# Recognition of a Ferredoxin Subunit by a Helical Minibinder

Target sequence: MTDTIPEPVTTPRGTRHVIDKLENFPYGDRRVVTIDGRSIGVLNVGGKFYALRNNCPHAGAPLCEGVVKGTMDDTPVHEYRYIRHNEFITCPWHGFEFELETGRSIVDPQKMRVRTYEVAVEDGDVVLYV

Starting binder sequence: SLSIKELREAIRERLRKLLEKVGHPNSEEVFKEIDGEITLESVERMVKDPDFMERMHEKFMEIVMEKLGMSSKEGNKMVHRAMVVPILAQ

Modelled complex:
Amino acid sequence: MTDTIPEPVTTPRGTRHVIDKLENFPYGDRRVVTIDGRSIGVLNVGGKFYALRNNCPHAGAPLCEGVVKGTMDDTPVHEYRYIRHNEFITCPWHGFEFELETGRSIVDPQKMRVRTYEVAVEDGDVVLYV
Amino acid sequence: SLSIKELREAIRERLRKLLEKVGHPNSEEVFKEIDGEITLESVERMVKDPDFMERMHEKFMEIVMEKLGMSSKEGNKMVHRAMVVPILAQ
């Protein structure tokens, strides 16, 4: 009698949610969805998809209505350099900047973070895993 | 998934069909100008480099807005459906 090969252990991706057809989700578009009471924004930022909680941790602002931009580099004495274009979203109420990929604030002394989620393009659909 | 050659042809065919629907006097000029930019090399680079793809998207947006008189919303949808969708579907 031959034993079966054990299945590999996999990490759950979460529950799959189809957000929209890719063809209807062009550059700069966003969707805000509510899943299990969580407001989550899905963003097409220059062909990269991001998903993050639509509640700014500072005061609960609708973060995904904010401006997507880069940030200023920490350069020596009297110079400012704009870097990492399209890598941050800026809270619309108080201007806190959060990395789209990680949800981390980079200039907040309290090191606030926004929950992020996996987004993928699968079979012509933009899908969110929560 | 498509080879780079097949992907380039898919983009060209999508663009041709979308421009045919528009029916603008400048549609042939727009096709030729964009077609000159969608080479095997540039398509391969768009697949691998999202920043390059964004720059190509901006270039094509300028062309369709200027020569077809499209709004930014109309142009964004056209360029997306012609070029971005087939590349991102890889």

The target is the ferredoxin subunit of a nitrite reductase or ring-hydroxylating dioxygenase from Actinomycetota. The site centres on a loop running from target Leu22 to Tyr27, which offers both nonpolar side chains and backbone groups for hydrogen bonding. The 90-residue binder lays helix 5 along this loop, while helix 4 meets target Tyr27, Lys48 and Asn86.

Every structure and outcome here comes from prediction rather than measurement. Each round edits the best design so far, called the parent, and is judged against it.

## Round 1: L88P

Binder Leu88, in helix 5, rests against target Leu22. The model reports severely impaired binding for L88P. No reliable bound arrangement emerges, plausibly because proline distorts the helix and removes a nonpolar contact.

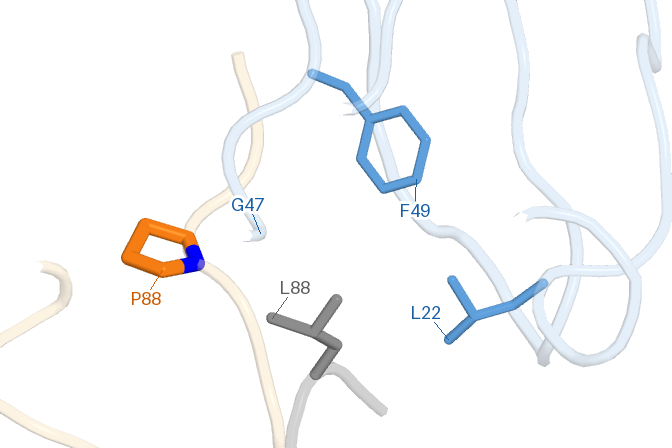
L88P laid onto the parent's pose, with the old side chain gray, the new one orange, and target Leu22, Gly47 and Phe49 blue. These views use one predicted model apiece and draw its polar contacts as dashes; the text follows the consensus of the predictions, so the two can differ.

## Round 2: R81N

Binder Arg81, in helix 5, hydrogen-bonds to target Asn24 and the backbone of Glu23. Introduced into this binder, R81N is predicted to impair binding. Asparagine only grazes Glu23 and is probably too short to make either bond.

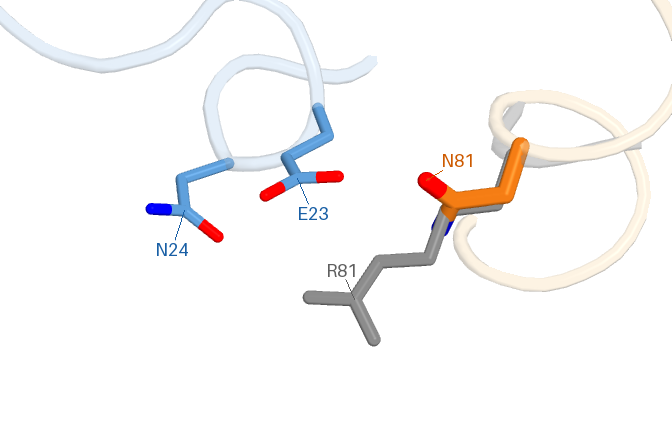
R81N beside target Glu23 and Asn24.

## Round 3: E54M

Binder Glu54, in helix 4, lies against target Tyr27 and hydrogen-bonds to Asn86. E54M is computed to give a better binder. Methionine gives up the bond but keeps the Tyr27 contact, suggesting that a nonpolar neighbour suits the ring better than a carboxylate does. E54M is carried forward.

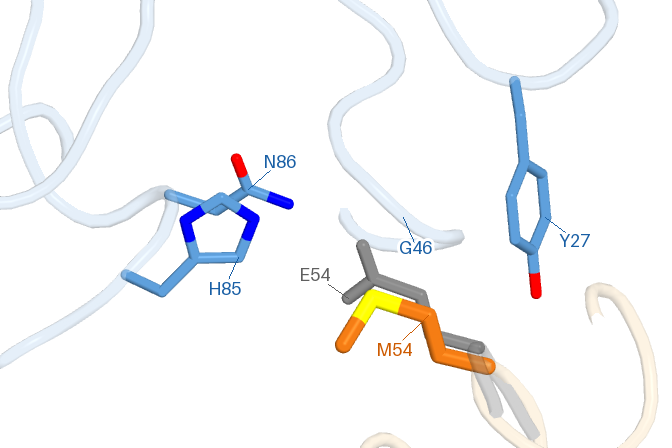
E54M with target Tyr27, Gly46, His85 and Asn86.

## Round 4: M53R

Binder Met53, in helix 4, only brushes target Tyr27. With M53R in place, predicted binding is about the same as the parent's. Arginine remains just as peripheral, which may explain the tolerance, although binder Asn76 gains contact with target Pro26. The edit is not kept.

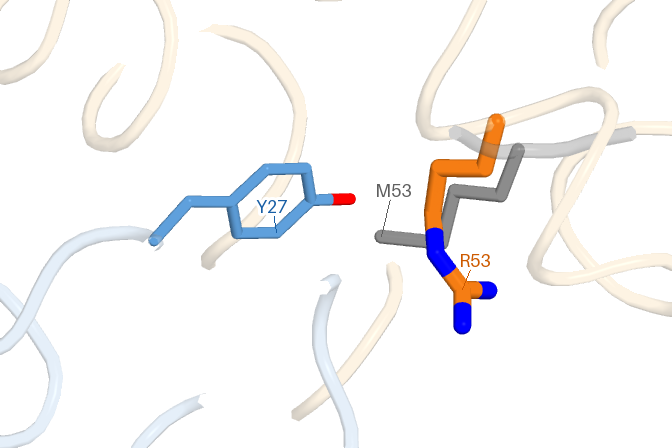
M53R beside target Tyr27.

## Round 5: N76M

Binder Asn76, in helix 5, hydrogen-bonds to the backbone of target Tyr27. For N76M, the model gives greatly impaired binding. Methionine touches Tyr27 but cannot reproduce the bond, and packing appears to be a poor substitute.

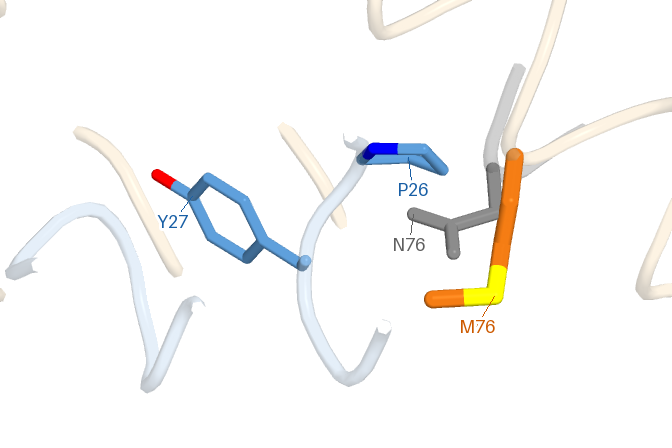
N76M with target Pro26 and Tyr27.

## Round 6: L88M and A89G

Binder Leu88 contacts target Leu22, while Ala89, in the following loop, skims target Leu22 and Val121. Together, L88M and A89G are predicted to weaken binding. Met88 reaches target Gly47 and Phe49 as well as Leu22, but Gly89 has no lasting contact. Glycine's flexibility may offset the wider packing, though neither edit is tested alone.

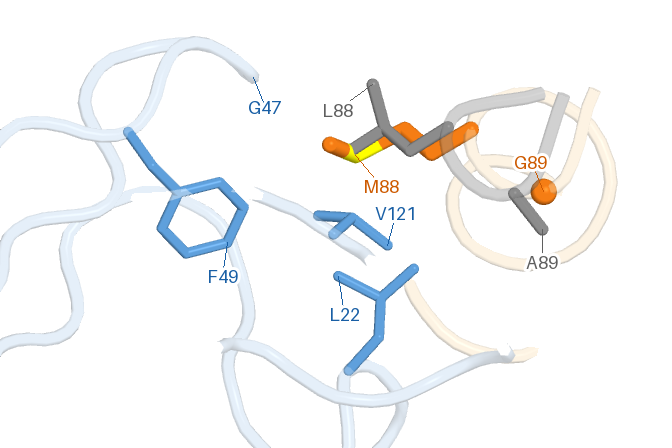
L88M and A89G with target Leu22, Gly47, Phe49 and Val121.

## Round 7: H80I

Binder His80, in helix 5, hydrogen-bonds to the backbone of target Leu22 and nestles against Glu23, Phe25 and Pro26. H80I is expected to make a far worse binder. The model cannot place it with confidence, perhaps because isoleucine offers neither a flat ring nor a side-chain hydrogen bond.

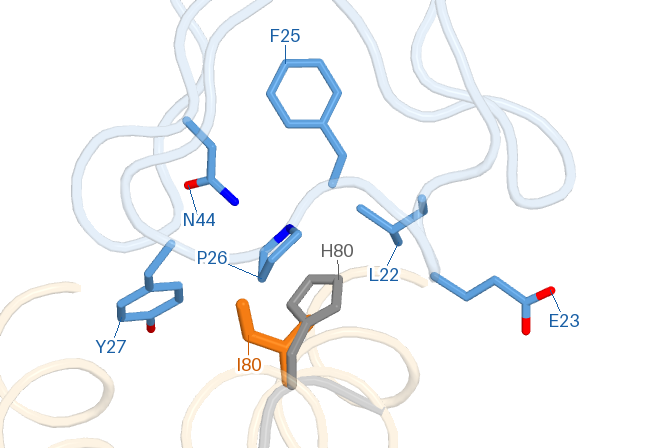
H80I laid onto the parent's pose, near target Leu22, Glu23, Phe25 and Pro26.

## Round 8: R81N and L88F

Binder Arg81 bonds to target Glu23 and Asn24, and binder Leu88 meets target Leu22. With R81N and L88F in place, computed binding is much weaker than the parent's. The bound geometry becomes uncertain. R81N was unfavorable alone in the earlier parent, and the bulky phenylalanine may compound the loss.

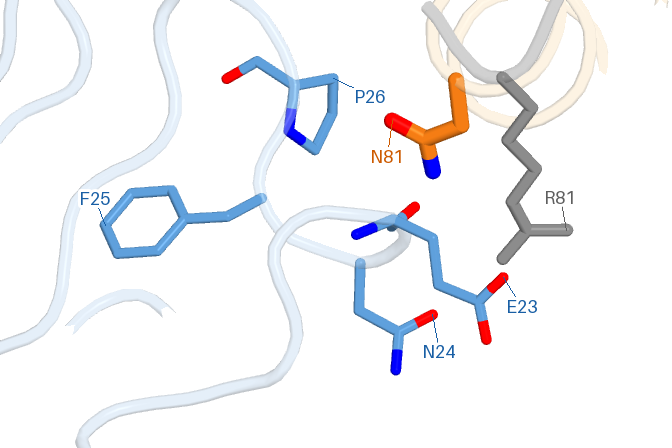
R81N laid onto the parent's pose, near target Glu23, Asn24, Phe25 and Pro26.

## Round 9: P50D

Binder Pro50, in helix 4, touches target Lys48 in the starting design but has no persistent contact in this parent. The model reports impaired binding for P50D. Aspartate grazes Lys48, and binder Arg14 gains a salt bridge to target Glu23. These contacts do not explain the decline.

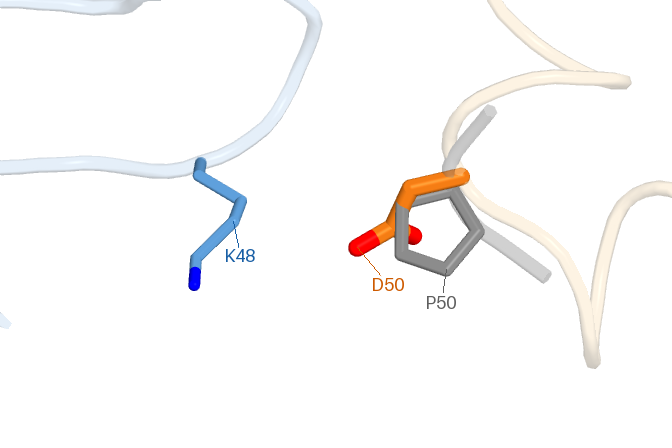
P50D beside target Lys48.

## Round 10: H80L

Binder His80 holds the backbone of target Leu22 and lies against Glu23, Phe25 and Pro26. Introducing H80L sharply impairs predicted binding. As with isoleucine, no dependable complex results, suggesting that hydrophobicity alone cannot replace a hydrogen-bonding ring.

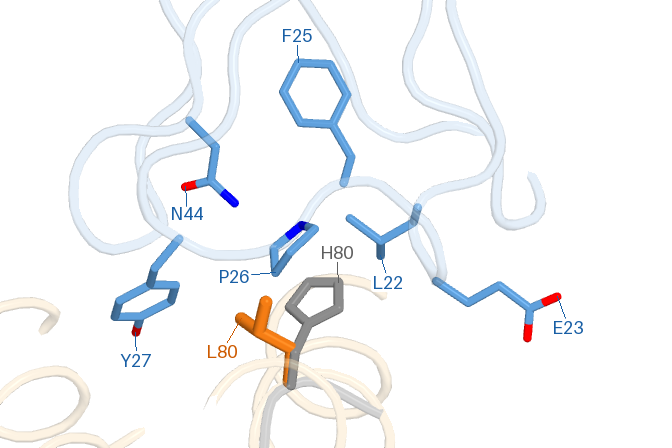
H80L laid onto the parent's pose, near target Leu22, Glu23, Phe25 and Pro26.

## Round 11: H57F

Binder His57, in helix 4, leans on target Tyr27. H57F is computed to give a worse binder. Phenylalanine meets the same residue, so the contacts leave the loss unexplained, although histidine's smaller size or polarity may matter.

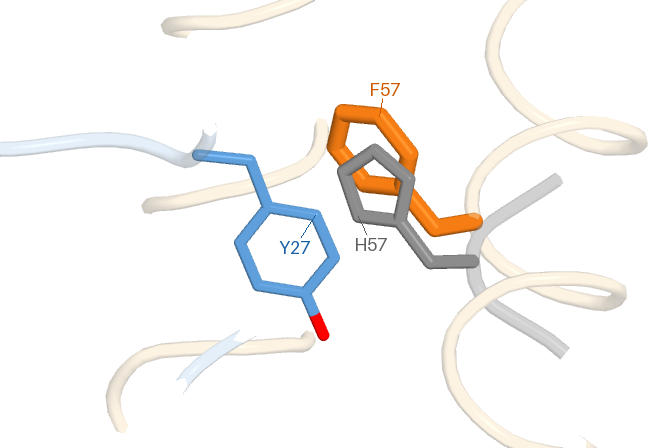
H57F beside target Tyr27.

## Round 12: R81P and L88K

Binder Arg81 engages target Glu23 and Asn24, while binder Leu88 covers target Leu22. With R81P and L88K in place, modelled binding is far weaker than the parent's. No convincing placement is found. Proline probably disrupts helix 5 and lysine puts charge beside a nonpolar residue, but their effects cannot be separated.

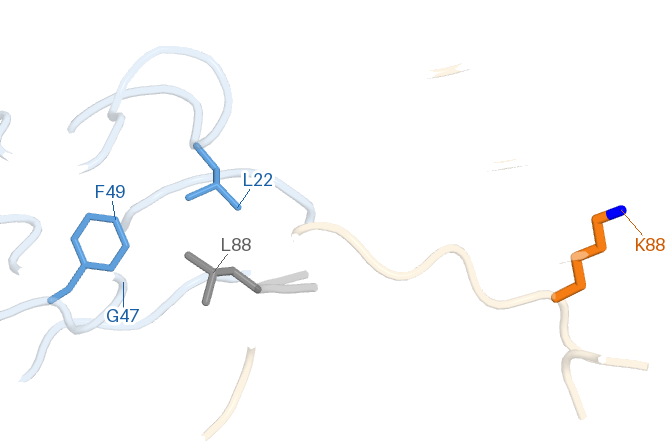
L88K laid onto the parent's pose, near target Leu22, Gly47 and Phe49.

## Round 13: V84F

Binder Val84, in helix 5, sits against target Tyr27. For V84F, the model gives severely impaired binding. Despite its size, phenylalanine holds no stable contact with the target, suggesting that it cannot fit the space valine fills.

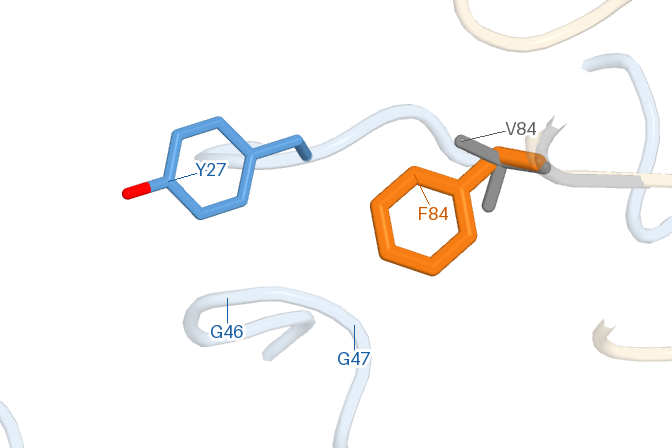
V84F with target Tyr27, Gly46 and Gly47.

## Round 14: A89D

Binder Ala89 makes only glancing contact with target Leu22 and Val121. Introduced into the parent, A89D is predicted to improve binding. Aspartate lies against Val121 and hydrogen-bonds to the backbone of target Gly124, which may secure the binder's tail in this parent. A89D is carried forward with E54M.

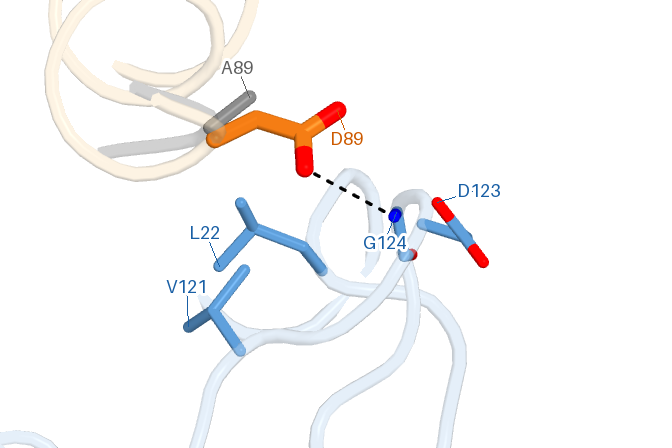
A89D with target Leu22, Val121, Asp123 and Gly124.

## Round 15: A10K and H80W

Binder Ala10, in helix 1, has no regular target contact, whereas His80 bonds to the backbone of target Leu22 and touches Glu23, Phe25 and Pro26. A10K with H80W is expected to make a better binder.

Trp80 retains the bond and those contacts, and adds packing against target Leu22, Tyr27 and Phe49. Elsewhere, binder Pro50 loses a contact with target Lys48, and binder Leu88 one with target Gly47. Tryptophan's indole offers a ring NH on a broader surface than histidine, making it the likelier cause, since Lys10 stays out of the interface. Neither edit is isolated, however, and both are carried forward.

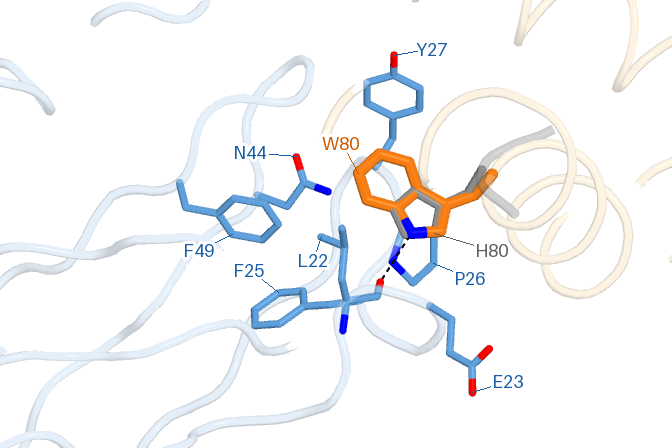
H80W among target Leu22, Glu23, Phe25, Pro26, Tyr27 and Phe49.

## Round 16: N76I

Binder Asn76 now touches target Pro26 as well as bonding to the backbone of Tyr27. With N76I in place, predicted binding is weaker than the parent's. Isoleucine keeps only the Pro26 contact. As with methionine, the missing hydrogen bond is the likely cost.

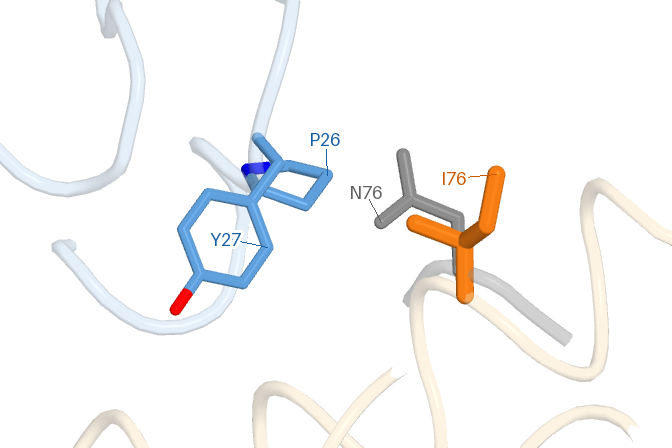
N76I with target Pro26 and Tyr27.

## Round 17: M53R and D89G

Binder Met53 brushes target Tyr27, and binder Asp89 bonds to the backbone of target Gly124. The model reports essentially unaltered binding for M53R with D89G. Arg53 stays marginal and Gly89 loses hold of the target. The Gly124 bond may be dispensable once Trp80 is present, though compensation by arginine is not excluded. The parent is retained.

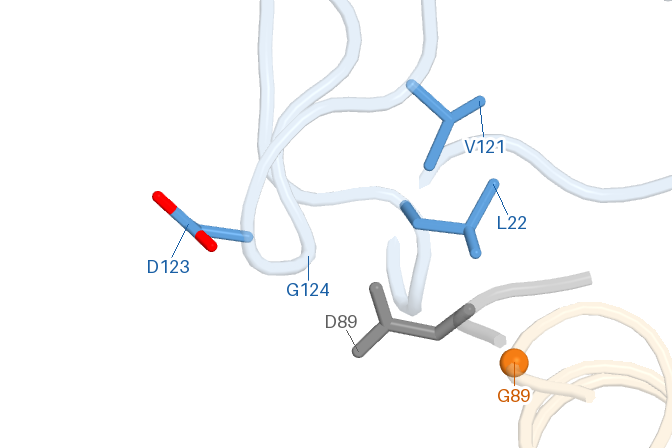
D89G with target Leu22, Val121, Asp123 and Gly124.

## Round 18: I11M and D89N

Binder Ile11, in helix 1, has no sustained target contact, while Asp89 bonds to target Gly124. Introduced together, I11M and D89N have no appreciable effect on predicted binding. Met11 stays out of the interface and Asn89 preserves the backbone bond, suggesting that a negative charge is unnecessary here. Neither edit is kept.

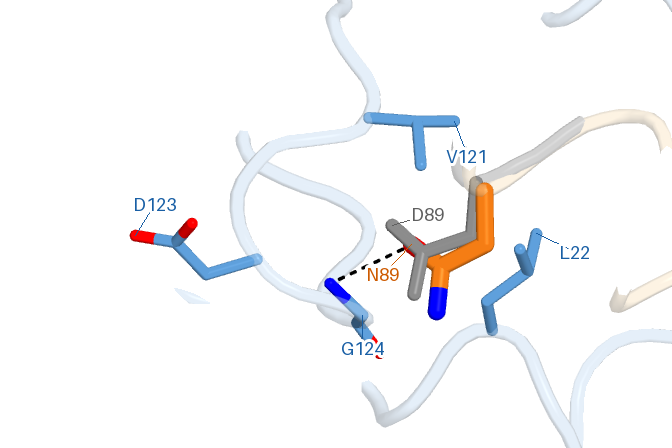
D89N with target Leu22, Val121, Asp123 and Gly124.

## The resulting design

The best design overall comes from round 15 and carries A10K, E54M, H80W and A89D. It is predicted to bind far better than the starting design, with a confidently modelled interface.

Final binder sequence: SLSIKELREKIRERLRKLLEKVGHPNSEEVFKEIDGEITLESVERMVKDPDFMMRMHEKFMEIVMEKLGMSSKEGNKMVWRAMVVPILDQ

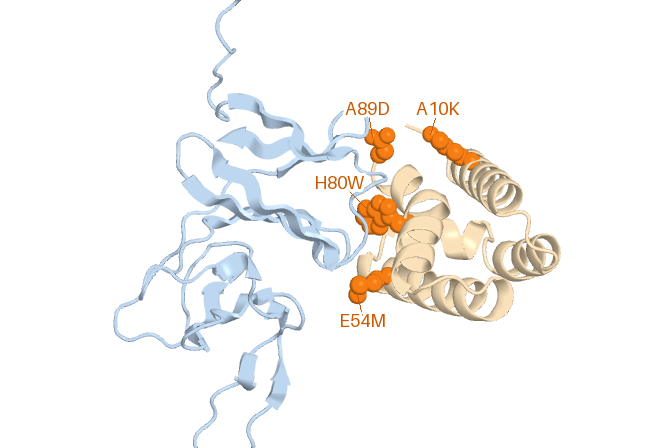
The whole final complex, with the target pale blue, the binder pale orange, and side chains that differ from the start as orange spheres.

## What the target asks of a binder

The predictions favor an intact helix 5 that hydrogen-bonds to the backbone of the target loop. Binder position 80 does best with a ring that can donate a hydrogen bond, with tryptophan in the best design. Arg81 supplies the reach to target Glu23 and Asn24, and binder Asn76 supplies a polar partner for the backbone of target Tyr27.

Around the Tyr27 side chain, the favored binder residues are nonpolar Met54, histidine rather than phenylalanine at 57, and compact Val84. Binder Val85 covers target Leu22 and Glu23 but is never varied. At the edge, aspartate at 89 helps one parent but appears replaceable later, and position 53 tolerates arginine.

The predictions argue against aliphatic replacements at 76 or 80, a short side chain at 81, a bulky ring at 84, aspartate at 50 and proline in helix 5. They also favor keeping Leu88, although most of its replacements come paired with other edits. Added packing appears to help most when the hydrogen bonds to the target loop survive.